Engineer: What is the starting design, and how does it sit?

The target, Abitram from Polyphaga: MIQPDIIDSIDLNSVNAFLPVSDRYYKHKYCIKFSTKEQNLDQRVSFHTNRICMISLAENHPVMKNNKKVAKINCTIDEKINRLLNSTSGKGKRGAQKLMENSILCYIECEDGDVYPVYSCVQGKLLEINENLISNPNLLVTNPVDKGYIALVLPMLNVYESMKNSMLDADEYSKL

The starting binder, a nanobody numbered sequentially rather than by an antibody scheme: EVQLVESGGGLVQAGGSLRLSCVASGIISSTSPRAWYRQPPGNERDWVATITRRSTVYADSVKGRFTVSRDNAKNTLYLQMNSLEPEDTATYYCWDMYENIWGQGTLVTVSS

Structure prediction before any mutation:
């Protein structure tokens, strides 16, 4: 078993031949949220060394587990907040919407009438909602880890490691 | 199969400029988020800059000196590097988010 500390102490140039490059710079973590219907709303947070977090649905989320058809991704959270009206062009991302762990990024509206909130899971600034989901909402089911991600979040650096360590890794998640 | 190929590396004097290119081939989406990393000799690969559909993000060490951009028609990612310092010496790699793939790298050497 390879511990993370061992990997950090090894000359990565010599070790790169043993691990795929994509796996060395990318960590999948899992955030468990509960709905009022007692369903798990499992989400994946993918931490890249480029410090951008990708938010996607995890395998046991009802939409994924039941292969639901998605009619719409609704990014209007309330009368004051529309996640599609986010701005990152300002200095220091000053115009970007601030997110807490429980901030809602969007609602998934399924064809069967069910509606699911999607949470940030990450304290930080919203970089974007995946606009591909506006025209092709079912990508979030068919391509969850690439073209069908839900959002990109720039995590808050001072809590980055504690946030990452508080979430389940893939082994812990698979045991649920 | 998709590939990323970096080019434009070389030897440059401190204070000089270089422009790196990363050409994506195959069916890789030209709007995929992409990033530049660099690996100094004997060190870990460090993040440099990221470009998404809506934004660019830079590591503090390169902010103001480096500019990431893309040409969607050519499916090419660029890194304009100005005011180069010897500490910028590294192999520069590009990365694509949708395919989660890396290029082979291009060496930049900055001499004093």
């Amino acid at each position: 078993m390879i511990q993370p500390d061992i990997i950090d102490s090894i000359d990565l140039n010599s070790v790169n031949a043993f691990l795929p490059v994509s796996d060395r710079y990318y960590k999948h973590k899992y955030c468990i949220k509960f709905s009022t219907k007692e369903q798990n709303l499992d989400q994946r947070v993918s931490f890249h060394t480029n410090r951008i977090c990708m938010i996607s649905l995890a395998e046991n989320h009802p939409v994924m587990k039941n292969n639901k058809k998605v009619a719409k991704i609704n990014c209007t959270i309330d009368e004051k907040i529309n996640r599609l009206l986010n701005s990152t062009s300002g200095k220091g991302k000053r115009g970007a919407q601030k997110l807490m762990e429980n901030s809602i990024l969007c609602y998934i509206e399924c064809e069967d009438g069910d509606v699911y909130p999607v949470y940030s899971c990450v304290q930080g600034k919203l970089l974007e909602i995946n606009e591909n989901l506006i025209s092709n909402p079912n990508l979030l089911v068919t391509n969850p880890v690439d073209k069908g991600y839900i959002a990109l979040v720039l995590p808050m650096l001072n809590v980055y490691e504690s946030m990452k360590n508080s979430m389940l890794d893939a082994d812990e998640y698979s045991k649920l | 199969e998709v590939q990323l190929v970096e080019s434009g590396g070389g030897l440059v004097q401190a204070g000089g400029s270089l422009r790196l290119s990363c050409v994506a081939s195959g069916i890789i989406s030209s709007t995929s988020p992409r990033a530049w990393y660099r690996q100094p000799p004997g060190n870990e690969r460090d993040w440099v800059a990221t470009i998404t559909r809506r934004s660019t993000v830079y590591a503090d060490s390169v902010k103001g000196r480096f500019t990431v951009s893309r040409d969607n028609a050519k499916n090419t990612l660029y890194l304009q590097m100005n005011s180069l310092e010897p500490e910028d010496t590294a192999t520069y790699y590009c990365w694509d988010m949708y395919e989660n793939i890396w290029g082979q790298g291009t060496l930049v050497t900055v001499s004093s």

Analyst: All structures and binding outcomes here are computed, not measured. The binder's CDR2 meets target Ile52, Thr88, Lys93, Glu131 and Leu152. CDR3 lies against target His48, Met54, Asn132 and the loop around Tyr149, while framework residues cover target Val21, Tyr25, Thr49 and Asn50.

Engineer: In CDR2, Arg54 forms a salt bridge with target Glu131 and a backbone hydrogen bond to target Thr88. Will Arg54 to Lys let the binder engage more strongly?

Analyst: No, about as strongly, by prediction, so Arg54 stays. Lysine keeps the salt bridge and bonds to the backbone of target Leu84. Either long, positive side chain seems to serve.

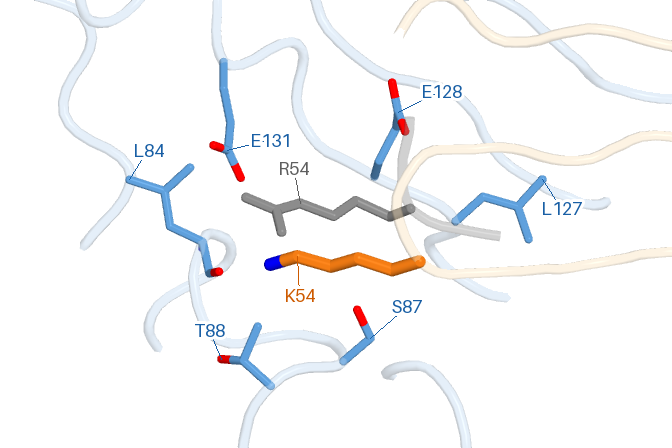
Arg54 to Lys near target Leu84, Thr88 and Glu131, with the old side chain gray, the new one orange and target residues blue. Throughout, dashed lines are the polar contacts of just the one model drawn; the discussion ignores those that don't recur across predictions.

Engineer: The binder's Thr50, in CDR2, rests against target Ile52. Should I expect Thr50 to Asn to boost binding?

Analyst: No, expect a decline. The candidate has no reliable pose, but threonine's methyl group plausibly suits that hydrophobic neighbor better than an amide does.

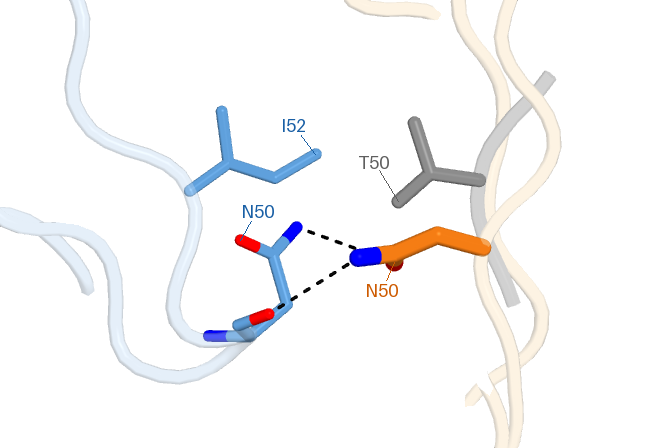
Thr50 to Asn, with target Asn50 and Ile52.

Engineer: CDR2's Thr52 leans on target Leu152, and CDR3's Asn100 grazes target Ser22. Do Thr52 to Glu and Asn100 to Gly together make a better binder than the current lead?

Analyst: No, a far poorer one is predicted, with no dependable placement. A charge beside leucine could be costly, but the two mutations' effects cannot be separated.

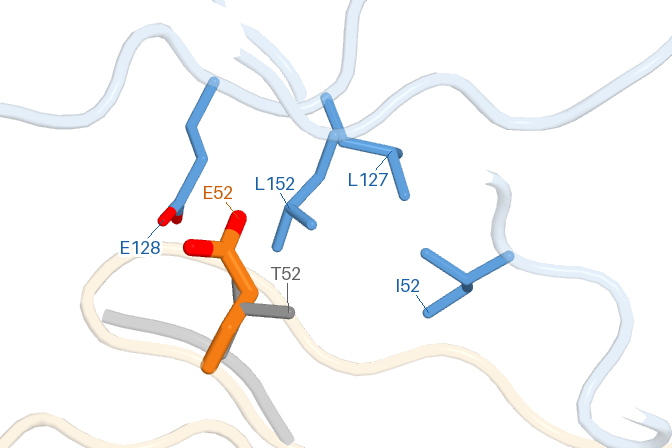
Thr52 to Glu, laid onto the earlier pose, with target Ile52, Leu127, Glu128 and Leu152.

Engineer: Ser55 in CDR2 only brushes target Thr88, Lys93 and Leu127. Would the Ser55 to Asp variant be preferred?

Analyst: No, the current lead is expected to bind better. The candidate's pose is uncertain. A negative charge may be unwelcome here despite the nearby lysine.

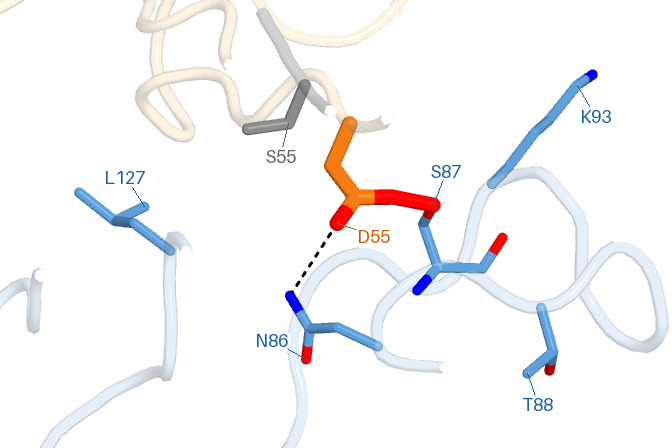
Ser55 to Asp, with target Thr88, Lys93 and Leu127.

Engineer: Back to Arg54 and its links to target Thr88 and Glu131. Does the Arg54 to Val variant bind more tightly?

Analyst: No, predicted binding is weaker, and no clear pose emerges. Valine cannot form the salt bridge that arginine and lysine share, which likely explains the loss.

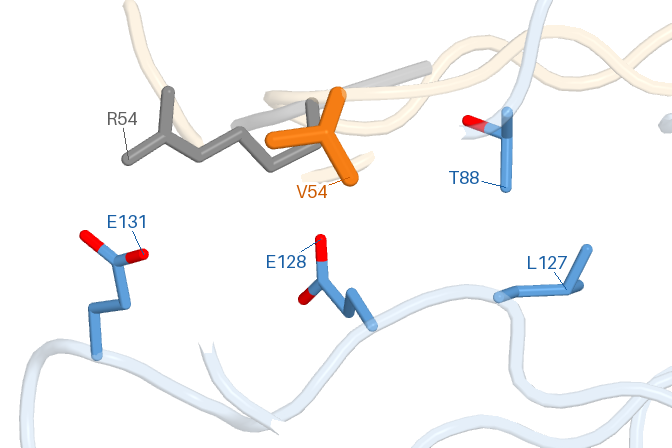
Arg54 to Val, with target Thr88, Glu128 and Glu131.

Engineer: Next to the lightly touching Ser55, Thr56 makes a backbone hydrogen bond to target Lys93. Will Ser55 to Asn with Thr56 to Arg strengthen engagement?

Analyst: Yes, greatly, in the prediction, and this becomes the current lead. Asn55 hydrogen-bonds to target Thr88, Lys93, Glu128 and the Leu127 backbone, and packs against Thr88 and Leu127. Arg56 keeps the backbone bond, and Arg54 gains contact with target Glu128. An amide both donates and accepts hydrogen bonds, which may suit this site, though the pair shares the credit.

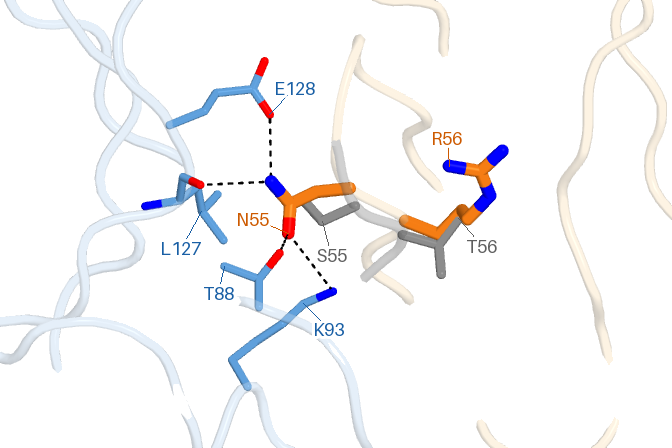
Ser55 to Asn and Thr56 to Arg, with target Thr88, Lys93, Leu127 and Glu128.

Engineer: Val57 in CDR2 sits against target Ile52. Should I expect a boost from Val57 to Leu?

Analyst: Yes, a large boost is predicted, making this the current lead. The pose shifts, and Leu57 packs against target Leu127 and Leu154. Its extra length probably reaches a hydrophobic patch that valine covers poorly.

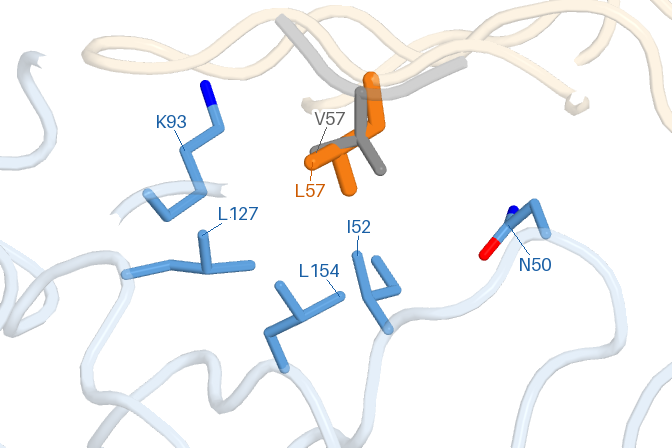
Val57 to Leu, with target Ile52, Leu127 and Leu154.

Engineer: CDR3's Tyr98 hydrogen-bonds to target Asn132 and lies against Asp146, Lys147 and Tyr149. Is the Tyr98 to Arg version a better binder?

Analyst: No, it is modelled as far poorer. Arg98 forms a salt bridge with target Glu128 and touches Asn132 and Tyr149. But the pose shifts, and despite some new packing elsewhere, binder Thr52 loses target Glu128 and Leu152, while binder Arg53 loses its packing on Glu131. The salt bridge apparently cannot replace the ring and those contacts.

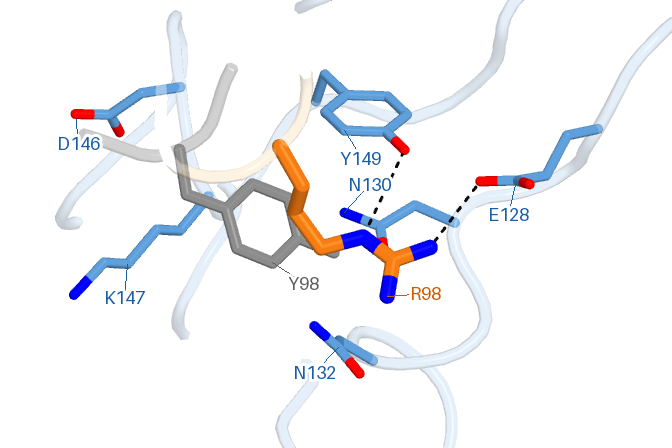
Tyr98 to Arg, with target Glu128, Asn132, Asp146, Lys147 and Tyr149.

Engineer: Thr31 in CDR1 has no steady target contact, while Leu57 covers target Leu127 and Leu154. Would Thr31 to Asn with Leu57 to Val be preferred?

Analyst: No, the current lead is predicted to bind far better. Asn31 makes no steady contact either, and in a shifted pose Val57 only skims the patch. Valine is the likely cause, given the earlier comparison at position 57 alone.

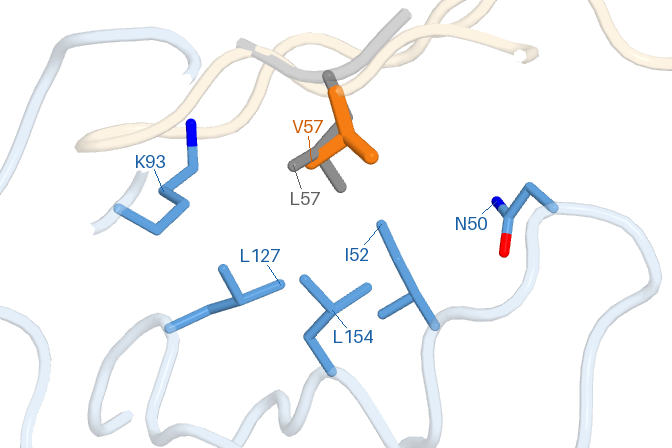
Leu57 to Val, with target Ile52, Lys93, Leu127 and Leu154.

Engineer: In the current lead, Thr50 hydrogen-bonds to the backbone of target Asn50. Does the Thr50 to Ser variant bind more tightly?

Analyst: No, computed binding is weaker. Ser50 scarcely reaches target Asn50 and Ile52, and binder Lys63 comes near the like-charged target Arg51. With asparagine also faring worse, threonine's compact, branched shape seems to matter, perhaps by positioning its hydroxyl.

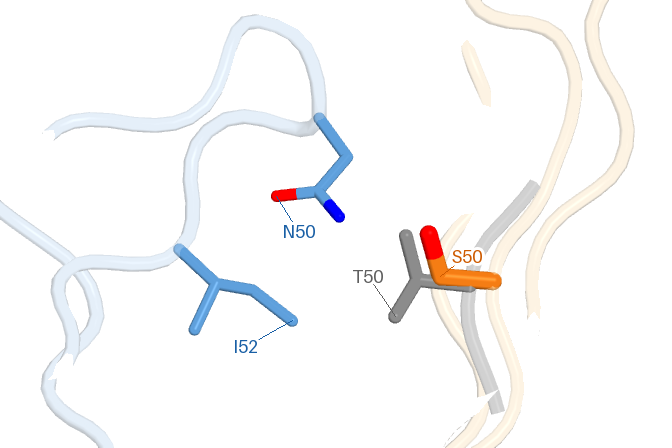
Thr50 to Ser, with target Asn50 and Ile52.

Engineer: Asn55 bonds to target Thr88, Lys93, Glu128 and the Leu127 backbone. Will Asn55 to Gln let the binder engage more strongly?

Analyst: No, much less strongly, by prediction. Gln55 keeps the packing and the bond to the Leu127 backbone but loses the other hydrogen bonds. One extra carbon probably carries the amide out of position.

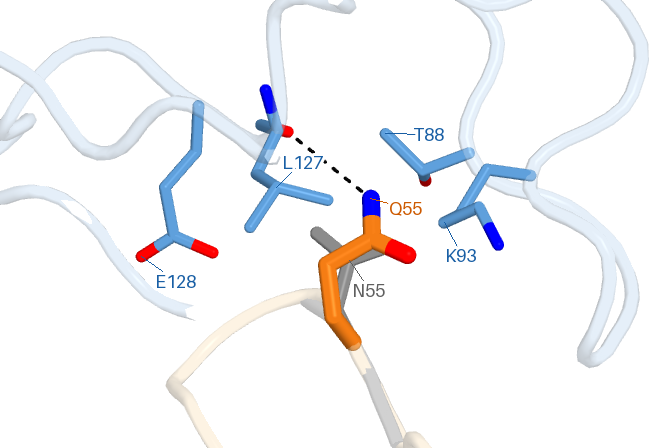
Asn55 to Gln, with target Thr88, Lys93, Leu127 and Glu128.

Engineer: Met97 in CDR3 nestles against target Met54 and Tyr149. Should I expect Met97 to Lys to boost binding?

Analyst: No, expect a steep decline. The binder takes a different pose, with Lys97 pairing with target Asp112 and Asp114, close to the like-charged Lys68. The original hydrophobic site presumably resists burying a charge.

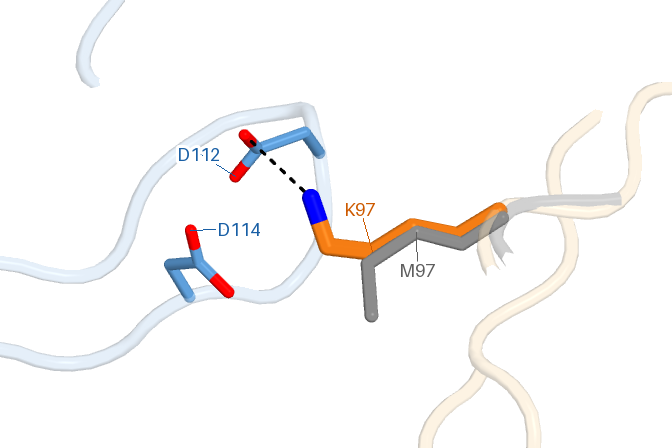
Met97 to Lys, with the old binder laid onto the new pose, near target Asp112 and Asp114.

Engineer: Leu57 rests on target Leu127 and Leu154, and Asn100 now hydrogen-bonds to target Ser22. Do Leu57 to Val and Asn100 to Gly make a better binder?

Analyst: No, a far poorer one is predicted. The pose shifts, Val57 falls back on target Ile52, and Gly100 has no steady contact, although binder Asp60 gains a salt bridge with target Arg51. Valine alone could explain the drop, so glycine's share is unclear.

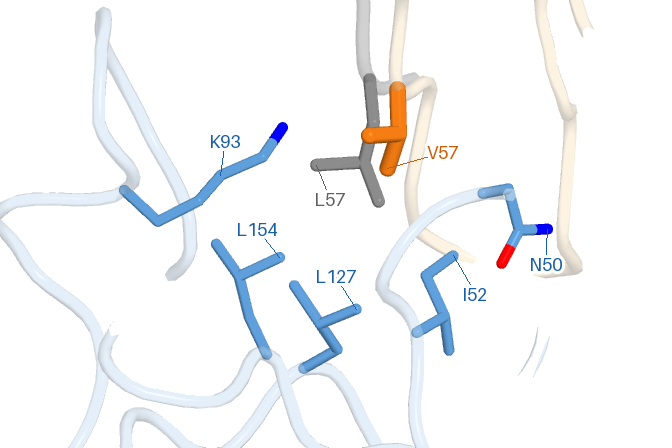
Leu57 to Val, with target Asn50, Ile52, Leu127 and Leu154.

Engineer: Returning to Asn55 and its bonds around target Thr88, Lys93 and Glu128, would Asn55 to Gly be preferred?

Analyst: No, the current lead should bind far better, by prediction. The candidate has no trustworthy pose. Glycine offers no side chain for those bonds and may also loosen the loop.

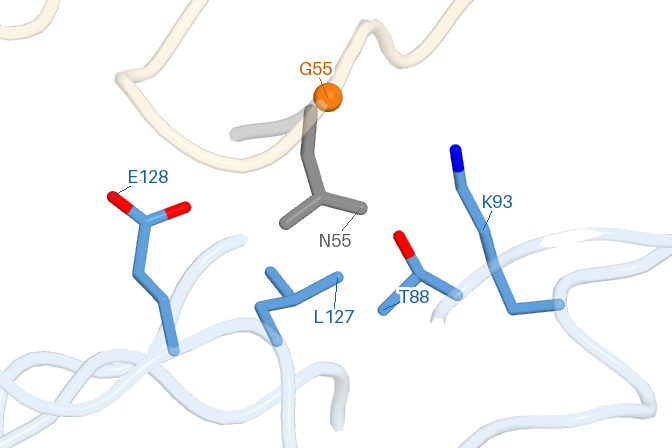
Asn55 to Gly, laid onto the earlier pose, with target Thr88, Lys93, Leu127 and Glu128.

Engineer: Asn55 holds that same network, and Tyr98 spans target Asn132, Asp146, Lys147 and Tyr149. With Asn55 to Tyr and Tyr98 to Glu, is binding tighter?

Analyst: No, it is predicted to be much weaker, and the pose shifts. Tyr55 touches target Leu127 and bonds to the Ala96 backbone instead of its former partners. Glu98 keeps only target Asn132 and Lys147, and binder residues 52 to 54 lose contacts. Either mutation could be responsible.

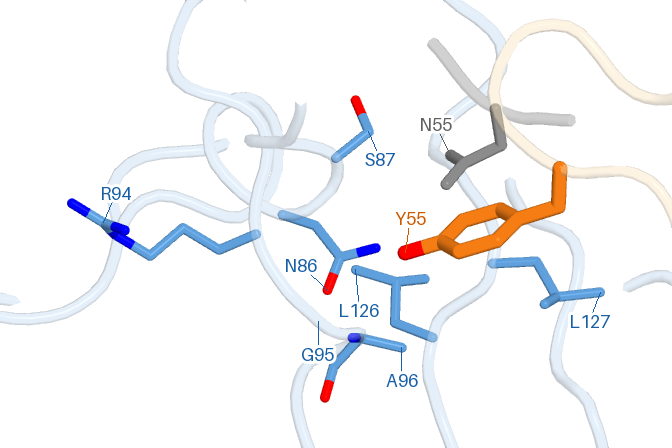
Asn55 to Tyr, with target Gly95, Ala96 and Leu127.

Engineer: Met97 again, against target Met54 and Tyr149. Will Met97 to Leu let the binder engage more strongly?

Analyst: Yes, more strongly in the prediction, and it becomes the current lead. Leu97 keeps both contacts and adds target Asp146. Binder Glu44 gains a hydrogen bond to target Tyr25, and Asn100 gains contacts with target Ser22, though Tyr98 lets go of target Tyr149. Leucine stays hydrophobic, and its branched shape may fit more snugly.

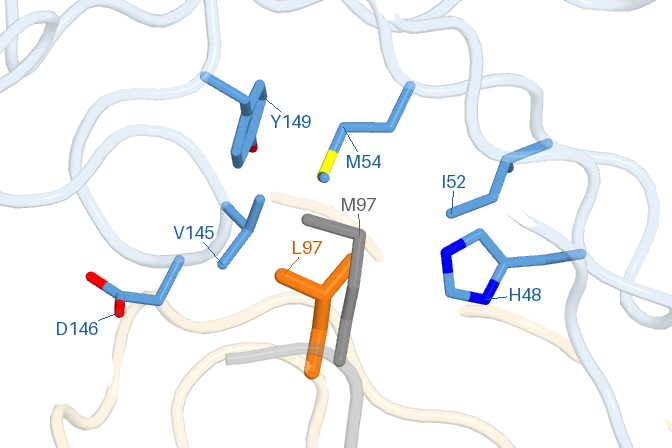
Met97 to Leu, with target Met54, Asp146 and Tyr149.

Engineer: Which design is best overall?

Analyst: That one, carrying Ser55 to Asn, Thr56 to Arg, Val57 to Leu and Met97 to Leu. Its interface is confidently modelled, and it is predicted to bind far better than the start.

Its sequence: EVQLVESGGGLVQAGGSLRLSCVASGIISSTSPRAWYRQPPGNERDWVATITRRNRLYADSVKGRFTVSRDNAKNTLYLQMNSLEPEDTATYYCWDLYENIWGQGTLVTVSS

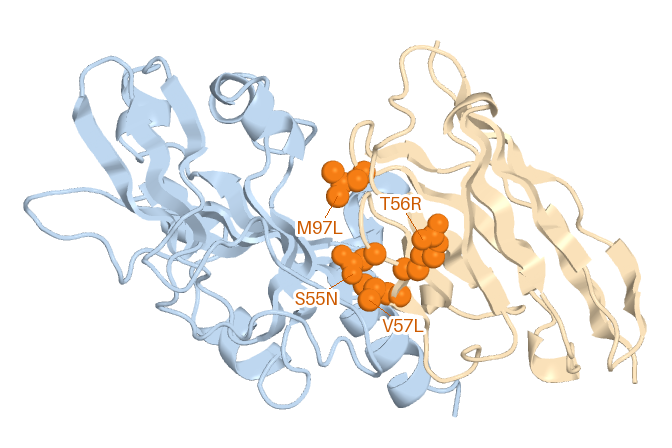
The whole final complex, with the target pale blue, the binder pale orange and side chains that differ from the start as orange spheres.

Engineer: What does this target want from a binder?

Analyst: In CDR2, the predictions favor asparagine at 55 to bond with target Thr88, Lys93 and Glu128, and leucine at 57 to cover target Leu127 and Leu154. They also favor threonine at 50 and a long, positive side chain at 54 facing target Glu131. Arg56 is carried along, but its own contribution is unknown.

In CDR3, they favor leucine at 97 against target Met54 and Tyr149, and keeping tyrosine at 98. The binder's framework residues Tyr37, Arg45, Trp47 and Trp102 complete the interface around target Tyr25 and Asn50, though none is varied here.

They disfavor valine at 54 or 57, serine or asparagine at 50, an acidic, longer or absent side chain at 55, and a positive charge at 97 or 98, even when it brings a new salt bridge.